# Nanobody variants against bacterial 2-iminobutanoate/2-iminopropanoate deaminase

Target deaminase: MSEKQVIGEPLVIDGRRLSLSRAVRAGDFVYLTGQVPMQDGAVMTKGAIEDQTRVVLDDITATLAVAGCTRDDVVKAMVWLTDRSDFPGFDLVYGEYFPNDPPARSAVVTDLLVDVRVEVEVVAYKPLARA

Starting nanobody, numbered sequentially: QLQLVESGGGLVQPGGSLRLSCEASGFTLDDRPVYWYRQAPGKQRELVAFIQGESFIIYADSVKGRFTISRDNAKNTVYLQMNSLRPEDTAIYYCVTAVPIRRRLKPYWGKGTPVTVSS

Folding the sequences together gives this model.
């Protein structure tokens, strides 16, 4: 039977432990937390959309690696931007990270809970080997 | 052998117009996203305009209403019509698209065409 597996260390931001996991495996799927730009353990409130996107996707890549996944295992991405004018800069960088058979993607403009320009959430598909 | 060549830059007075062209060779633009960026002296590069396909178009707020991006796939070219130019539009203008090189989608930048807006 499939069971829920929490992946990675507990999330602590600004000295507070958050009620979320970095990633959760359920069967063959790995669900990652929504990622905002972070720098030196704090929210990255400055920088061009291209810089913020690169930081986000680097952190997602690191979390995928902890789960035994690569970016090629990602099947779905959800993208939240705070400004429609930021989509092209986001898209240029995103294409560098997903160059082959990219995941299904939704992208929308909305307010975010922290003062950043972008948040990205991904789901990976990685079947476990059966012994 | 892949190239993006910008042309059409120059010196123009405030309120004037220029039309930039970005012609691709060695590959086709087709439905690829094409980006116009600019870089003023001492500043970071910034997006100006974006087109994907015929109708998915986005402008930076600073140029909206004054600049128009378009494409002509028969000529493998994207255009940026710049009207009501201001001194703040002075920059080197770059055409950008992402192309697959080996297994990576990599931004490919033209050499840039300079635009100077001054009296």
């Amino acid at each position: 039977m499939s069971e829920k597996q929490v992946i990675g260390e507990p999330l602590v931001i600004d000295g507070r432990r958050l009620s979320l996991s970095r990633a959760v495996r359920a069967g063959d799927f790995v669900y990652l937390t929504g990622q905002v730009p972070m720098q030196d353990g704090a929210v990255m409130t400055k920088g061009a959309i291209e810089d913020q996107t690169r930081v986000v996707l680097d952190d997602i890549t690191a979390t995928l690696a902890v789960a035994g996944c690569t970016r090629d295992d990602v099947v779905k991405a959800m993208v939240w931007l705070t400004d429609r004018s930021d989509f092209p800069g986001f898209d240029l960088v995103y294409g560098e990270y997903f160059p082959n058979d990219p995941p299904a993607r939704s992208a929308v403009v909305t307010d975010l809970l922290v003062d950043v320009r972008v948040e990205v959430e991904v789901v990976a598909y990685k079947p476990l080997a059966r012994a | 052998q892949l190239q993006l060549v910008e042309s059409g830059g120059g010196l123009v007075q405030p309120g004037g117009s220029l039309r930039l062209s970005c012609e691709a060779s060695g590959f086709t633009l087709d439905d690829r996203p094409v980006y116009w960026y600019r870089q003023a002296p001492g500043k970071q590069r910034e997006l100006v305009a974006f087109i994907q396909g015929e109708s998915f178009i986005i402008y930076a707020d600073s140029v909206k209403g004054r600049f128009t991006i378009s494409r002509d796939n028969a000529k493998n070219t994207v255009y940026l019509q710049m009207n009501s130019l201001r001194p703040e539009d002075t920059a080197i203008y770059y055409c950008v698209t992402a192309v697959p090189i080996r297994r990576r989608l990599k931004p490919y930048w033209g050499k840039g065409t300079p635009v100077t807006v001054s009296s």

Every structure and every gain or loss described here was estimated by computation rather than measured.

## I58L and Y59P

Pairing I58L with Y59P in CDR2 was predicted to weaken binding severely. I58 had rested against target R84, F87 and P88, while the Y59 backbone hydrogen-bonded to target S85. The variant had no reliable pose. Proline may have distorted the backbone, but the mutations were not separated.

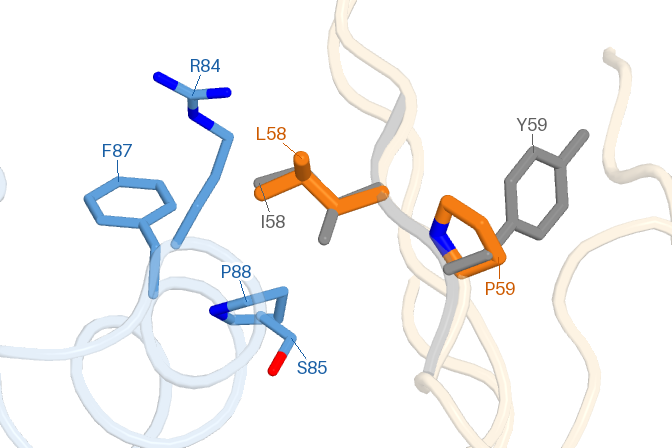
I58L and Y59P near target R84, S85, F87 and P88, with old side chains gray, new ones orange and target residues blue. Dashes in these pictures mark polar contacts in a single prediction; the text follows the consensus of the predictions, so the two can differ.

## I58D and R103F

I58D with the CDR3 mutation R103F was predicted to be highly damaging. No convincing complex emerged. Aspartate plausibly suited the nonpolar target pair F87 and P88 poorly, though replacing R103, which had a backbone hydrogen bond with target N100, could also have contributed.

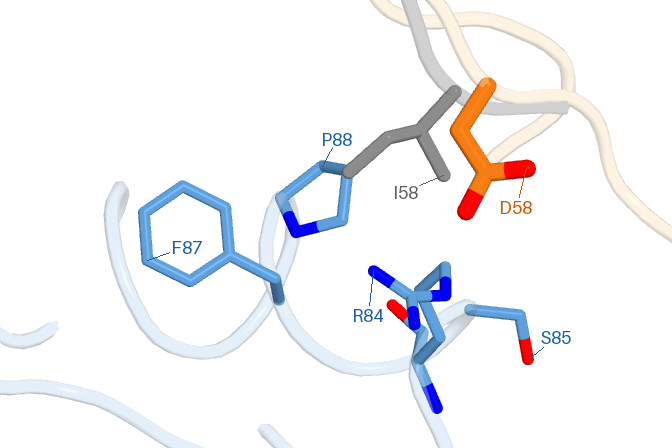
I58D beside target R84, S85, F87 and P88.

## F50E

On its own, F50E in CDR2 was predicted to weaken binding sharply. The phenylalanine had lain against target F87 and P88, and the variant could not be placed reliably. A carboxylate was probably costly to bury on that greasy patch.

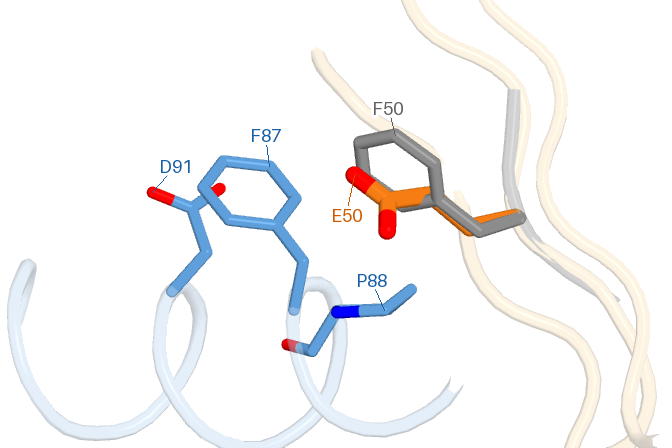
F50E laid onto the earlier pose, with target F87, P88 and D91.

## P33N and I58Q

The combination of P33N and I58Q was predicted to be very damaging. Its binding mode was uncertain. P33 in CDR1 had only grazed target D91, so losing the nonpolar packing of I58 seemed the likelier cause.

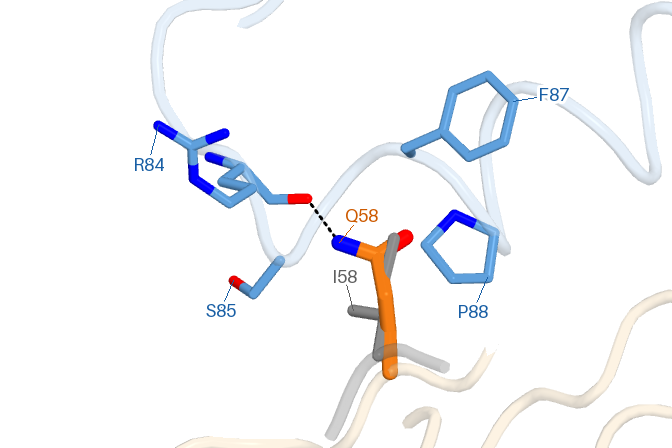
I58Q near target R84, S85, F87 and P88.

## Y35L and V96P

Y35L in CDR1 plus V96P in CDR3 was predicted to weaken binding greatly. Both original residues had touched target L92, and Y35 also met target P88 and hydrogen-bonded to D91. Without a dependable pose, the missing ring and a proline-strained backbone both remained possible explanations.

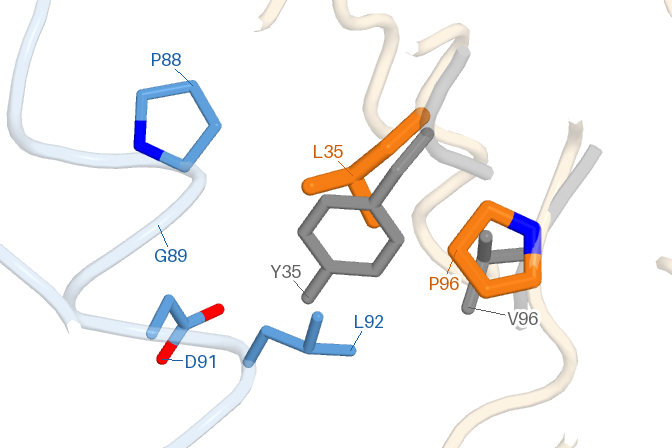
Y35L and V96P with target P88, G89, D91 and L92.

## Y35R and R103I

Introducing Y35R and R103I was predicted to be severely damaging, so the start remained the working design. The mutations removed the ring over target P88 and L92 and changed the residue bonded to target N100. No trustworthy structure showed what replaced those contacts.

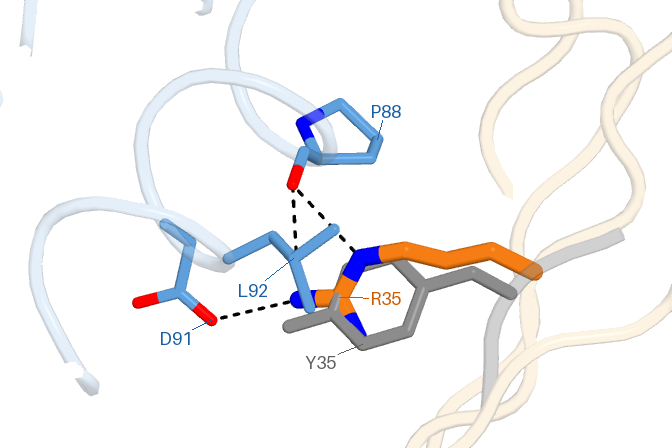
Y35R beside target P88, D91 and L92.

## Y35W and L105Q

Y35W with L105Q in CDR3 was predicted to be advantageous, and both entered the working design. Tryptophan kept the packing against target P88 and L92, trading the hydrogen bond to D91 for one to the P88 backbone. L105 had leaned on target P99, whereas Q105 only skimmed G95 and P99. Binder I58 also lost target R84, and V96 lost target L92. The broad indole plausibly outweighed these losses, although neither mutation was tested alone.

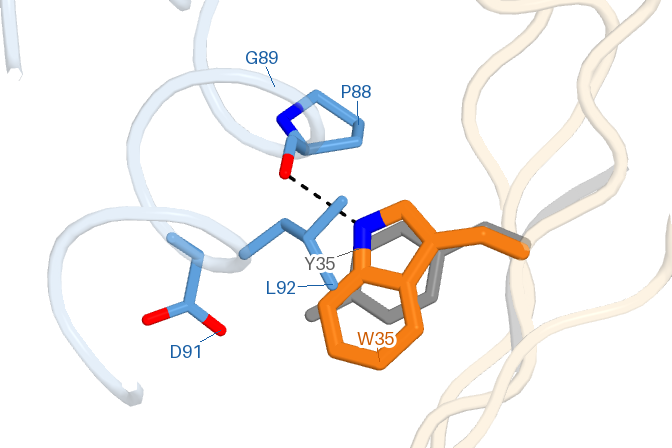
Y35W among target P88, G89, D91 and L92.

## W35F

W35F was predicted to weaken binding. Phenylalanine still covered target P88 and L92 but had no donor for the P88 backbone, suggesting that tryptophan's ring NH, its larger surface or both mattered.

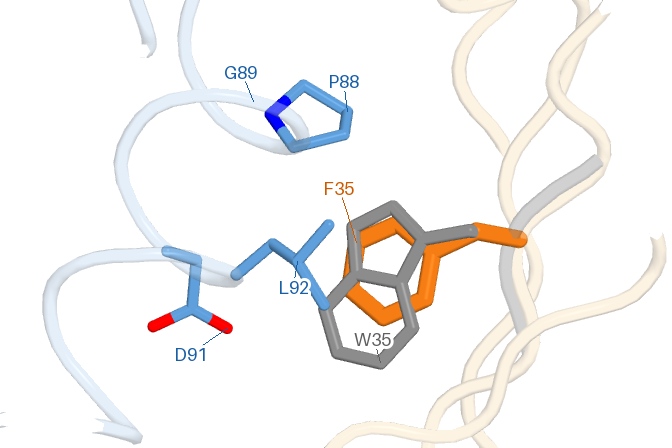
W35F with target P88, G89, D91 and L92.

## F50I and F56M

Together, F50I and F56M were predicted to be highly damaging. Both CDR2 rings had contacted target F87, with F50 also reaching P88. The variant lacked a credible pose, hinting that hydrophobicity alone could not replace their aromatic shape.

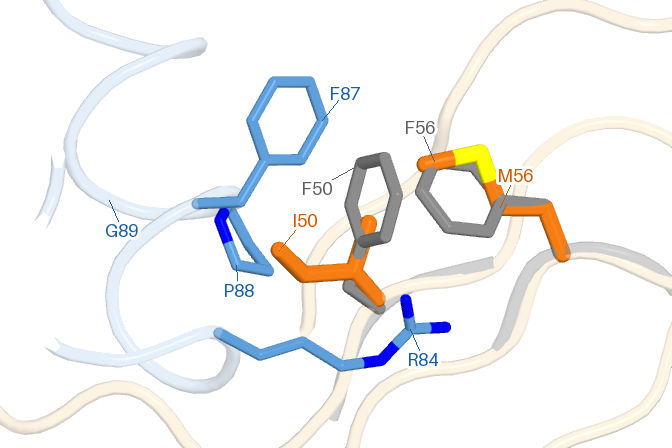
F50I and F56M laid onto the earlier pose, near target R84, F87, P88 and G89.

## W35M

The single mutation W35M was predicted to weaken binding substantially. Methionine retained contact with target P88 and L92 but not the backbone hydrogen bond. Binder I58 regained target R84, yet in the framework Y37 lost its packing against target E50 and Q44 its hydrogen bond to target D51. A flexible chain apparently seated the nanobody less well than a ring.

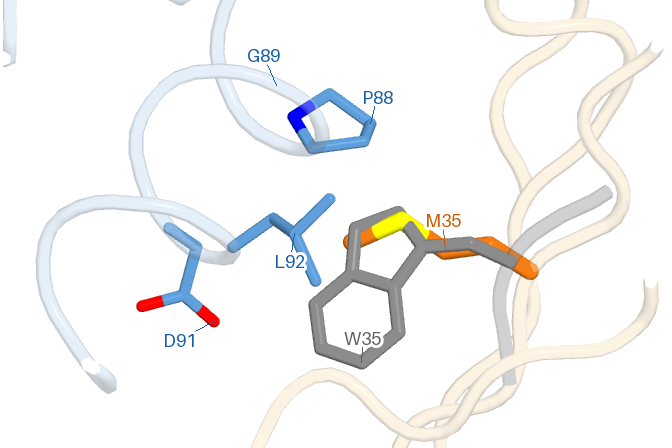
W35M near target P88, G89, D91 and L92.

## F50M and F56Q

F50M combined with F56Q was predicted to be very damaging. Both rings beside target F87 were again gone, and again no reliable complex was found, consistent with a need for at least one aromatic there.

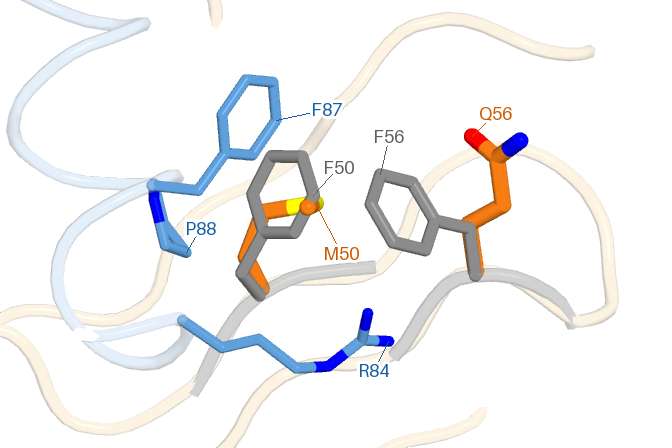
F50M and F56Q laid onto the earlier pose, with target R84, F87 and P88.

## W35R and R103N

The variant carrying W35R and R103N was predicted to weaken binding. R35 preserved the packing against target P88 and L92 and the bond to the P88 backbone, adding a salt bridge to D91. Binder I58 and V96 recovered target R84 and L92, respectively, while position 103 only brushed target N100 before and after. These contacts did not explain the decline.

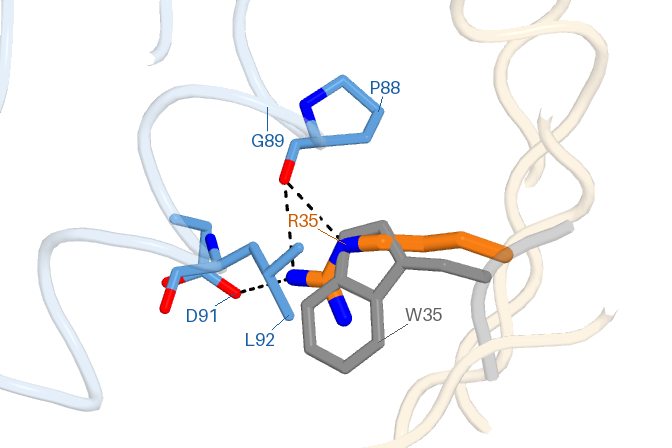
W35R beside target P88, G89, D91 and L92.

## F56M and Q105F

F56M plus Q105F was predicted to be strongly damaging. M56 still met target F87, and F105 stayed as marginal against target G95 and P99 as glutamine had been. The contacts offered no clear cause, though every variant lacking F56 fared badly.

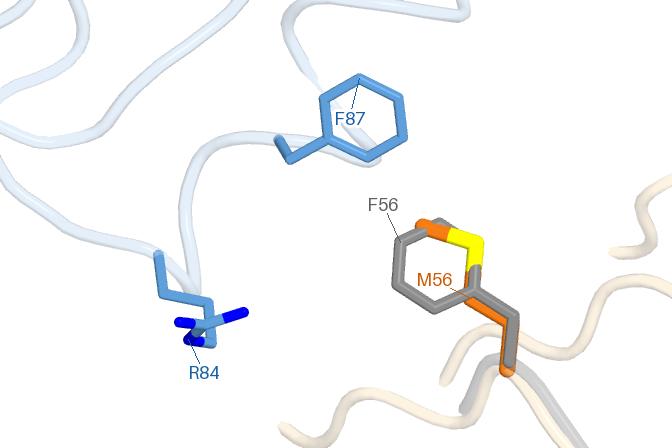
F56M next to target R84 and F87.

## P107H

In CDR3, P107H was predicted to strengthen binding, and it joined the working design. Histidine kept proline's contacts with target L92 and E96 and added G95, where the absence of a side chain probably left room for a flat ring. Binder Q105 also gained a backbone-to-backbone hydrogen bond with target P99, and W109 reached target L92. Removing proline may have let the loop settle closer.

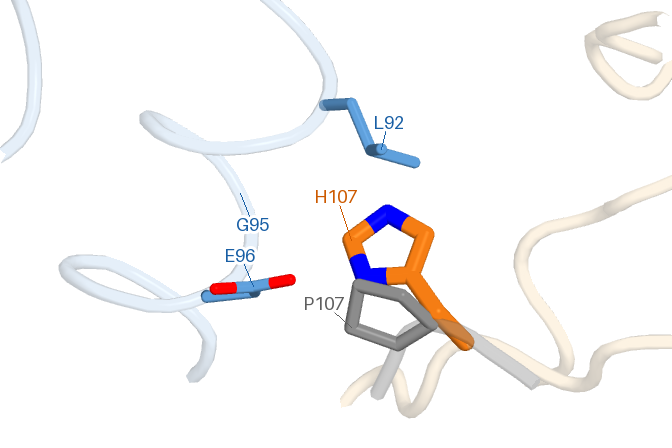
P107H with target L92, G95 and E96.

## P100M and Q105L

The CDR3 pair P100M and Q105L was predicted to be advantageous and was carried forward. Binder P100 had made no consistent contact, whereas M100 reached target P102. The restored L105 nestled against target G95 and P99 and kept the backbone bond to P99. Both added nonpolar contact with target prolines, so neither could take sole credit.

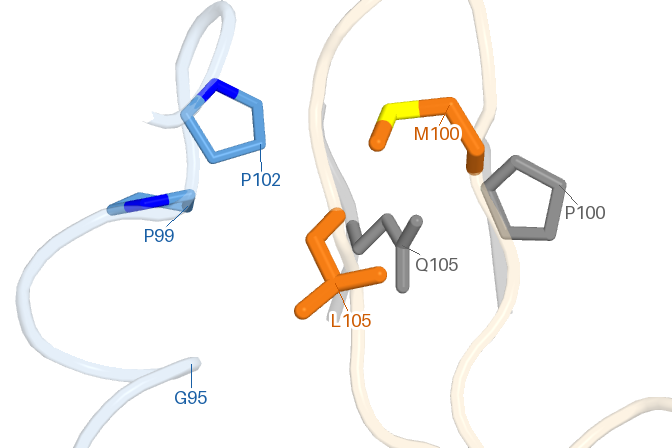
P100M and Q105L near target G95, P99 and P102.

## F50N and I58L

F50N with I58L was predicted to weaken binding drastically. N50 retained only target P88, and L58 kept target R84 and P88 but lost S85 and F87. Binder V96 regained target L92, which apparently could not offset two lost contacts with target F87.

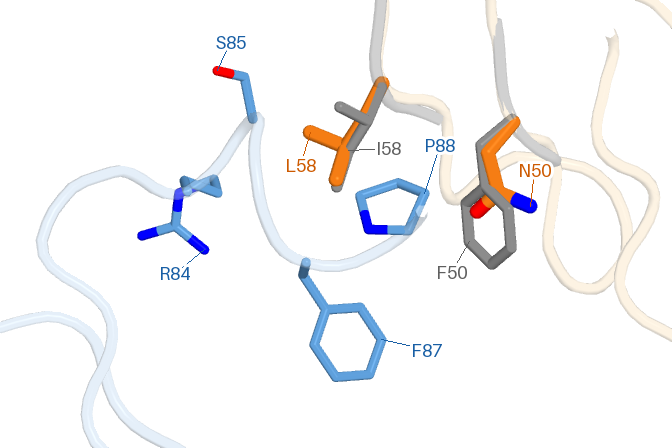
F50N and I58L beside target R84, S85, F87 and P88.

## W35S and L105D

Combining W35S and L105D was predicted to be severely damaging. No dependable pose resulted. Serine was probably too small to cover target P88 and L92, and aspartate brought charge where leucine had met target G95 and P99.

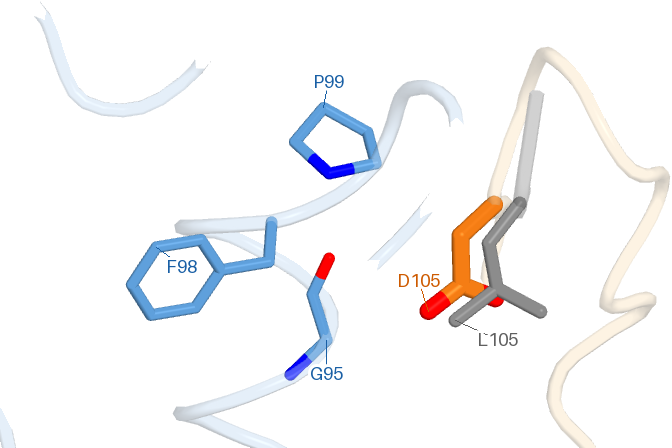
L105D with target G95, F98 and P99.

## The resulting design

The best design carried Y35W, P100M and P107H, with position 105 back to leucine, and was predicted to bind far better than the start.

Its sequence: QLQLVESGGGLVQPGGSLRLSCEASGFTLDDRPVWWYRQAPGKQRELVAFIQGESFIIYADSVKGRFTISRDNAKNTVYLQMNSLRPEDTAIYYCVTAVMIRRRLKHYWGKGTPVTVSS

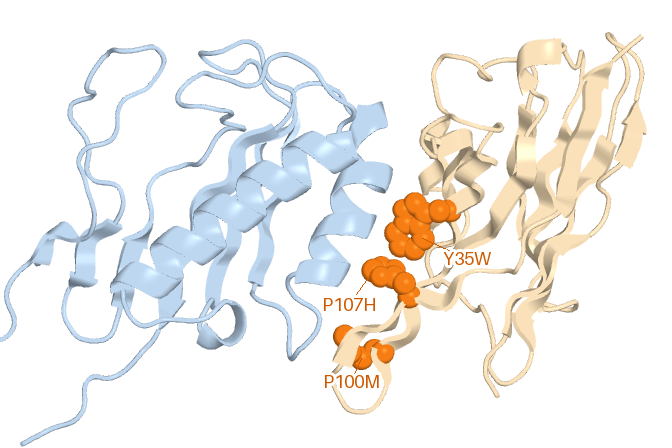
The final complex, with the target pale blue, the binder pale orange and the side chains of Y35W, P100M and P107H as orange spheres.

## What this target wants from a binder

The predictions favored aromatic and nonpolar cover over target F87, P88 and L92. At binder position 35, tryptophan did best, combining a broad ring with a hydrogen bond to the target backbone. Around target F87, the preferred set was aromatic F50 and F56 with branched I58, although only F50 was changed alone. In the framework, L47 and W109 added packing, while Y37 and Q44 hydrogen-bonded to target E50 and D51.

In CDR3, the models favored H107 against target L92, G95 and E96, and nonpolar M100 and L105 against target P102 and P99. Binder R103 completed the final interface with a salt bridge to target D101, and R104 with a hydrogen bond to target N100.

The predictions argued against shrinking W35, removing the CDR2 rings, or placing polar or charged side chains at binder positions 50 and 58. Proline at binder 59 or 96 also looked risky, though each appeared only alongside another mutation.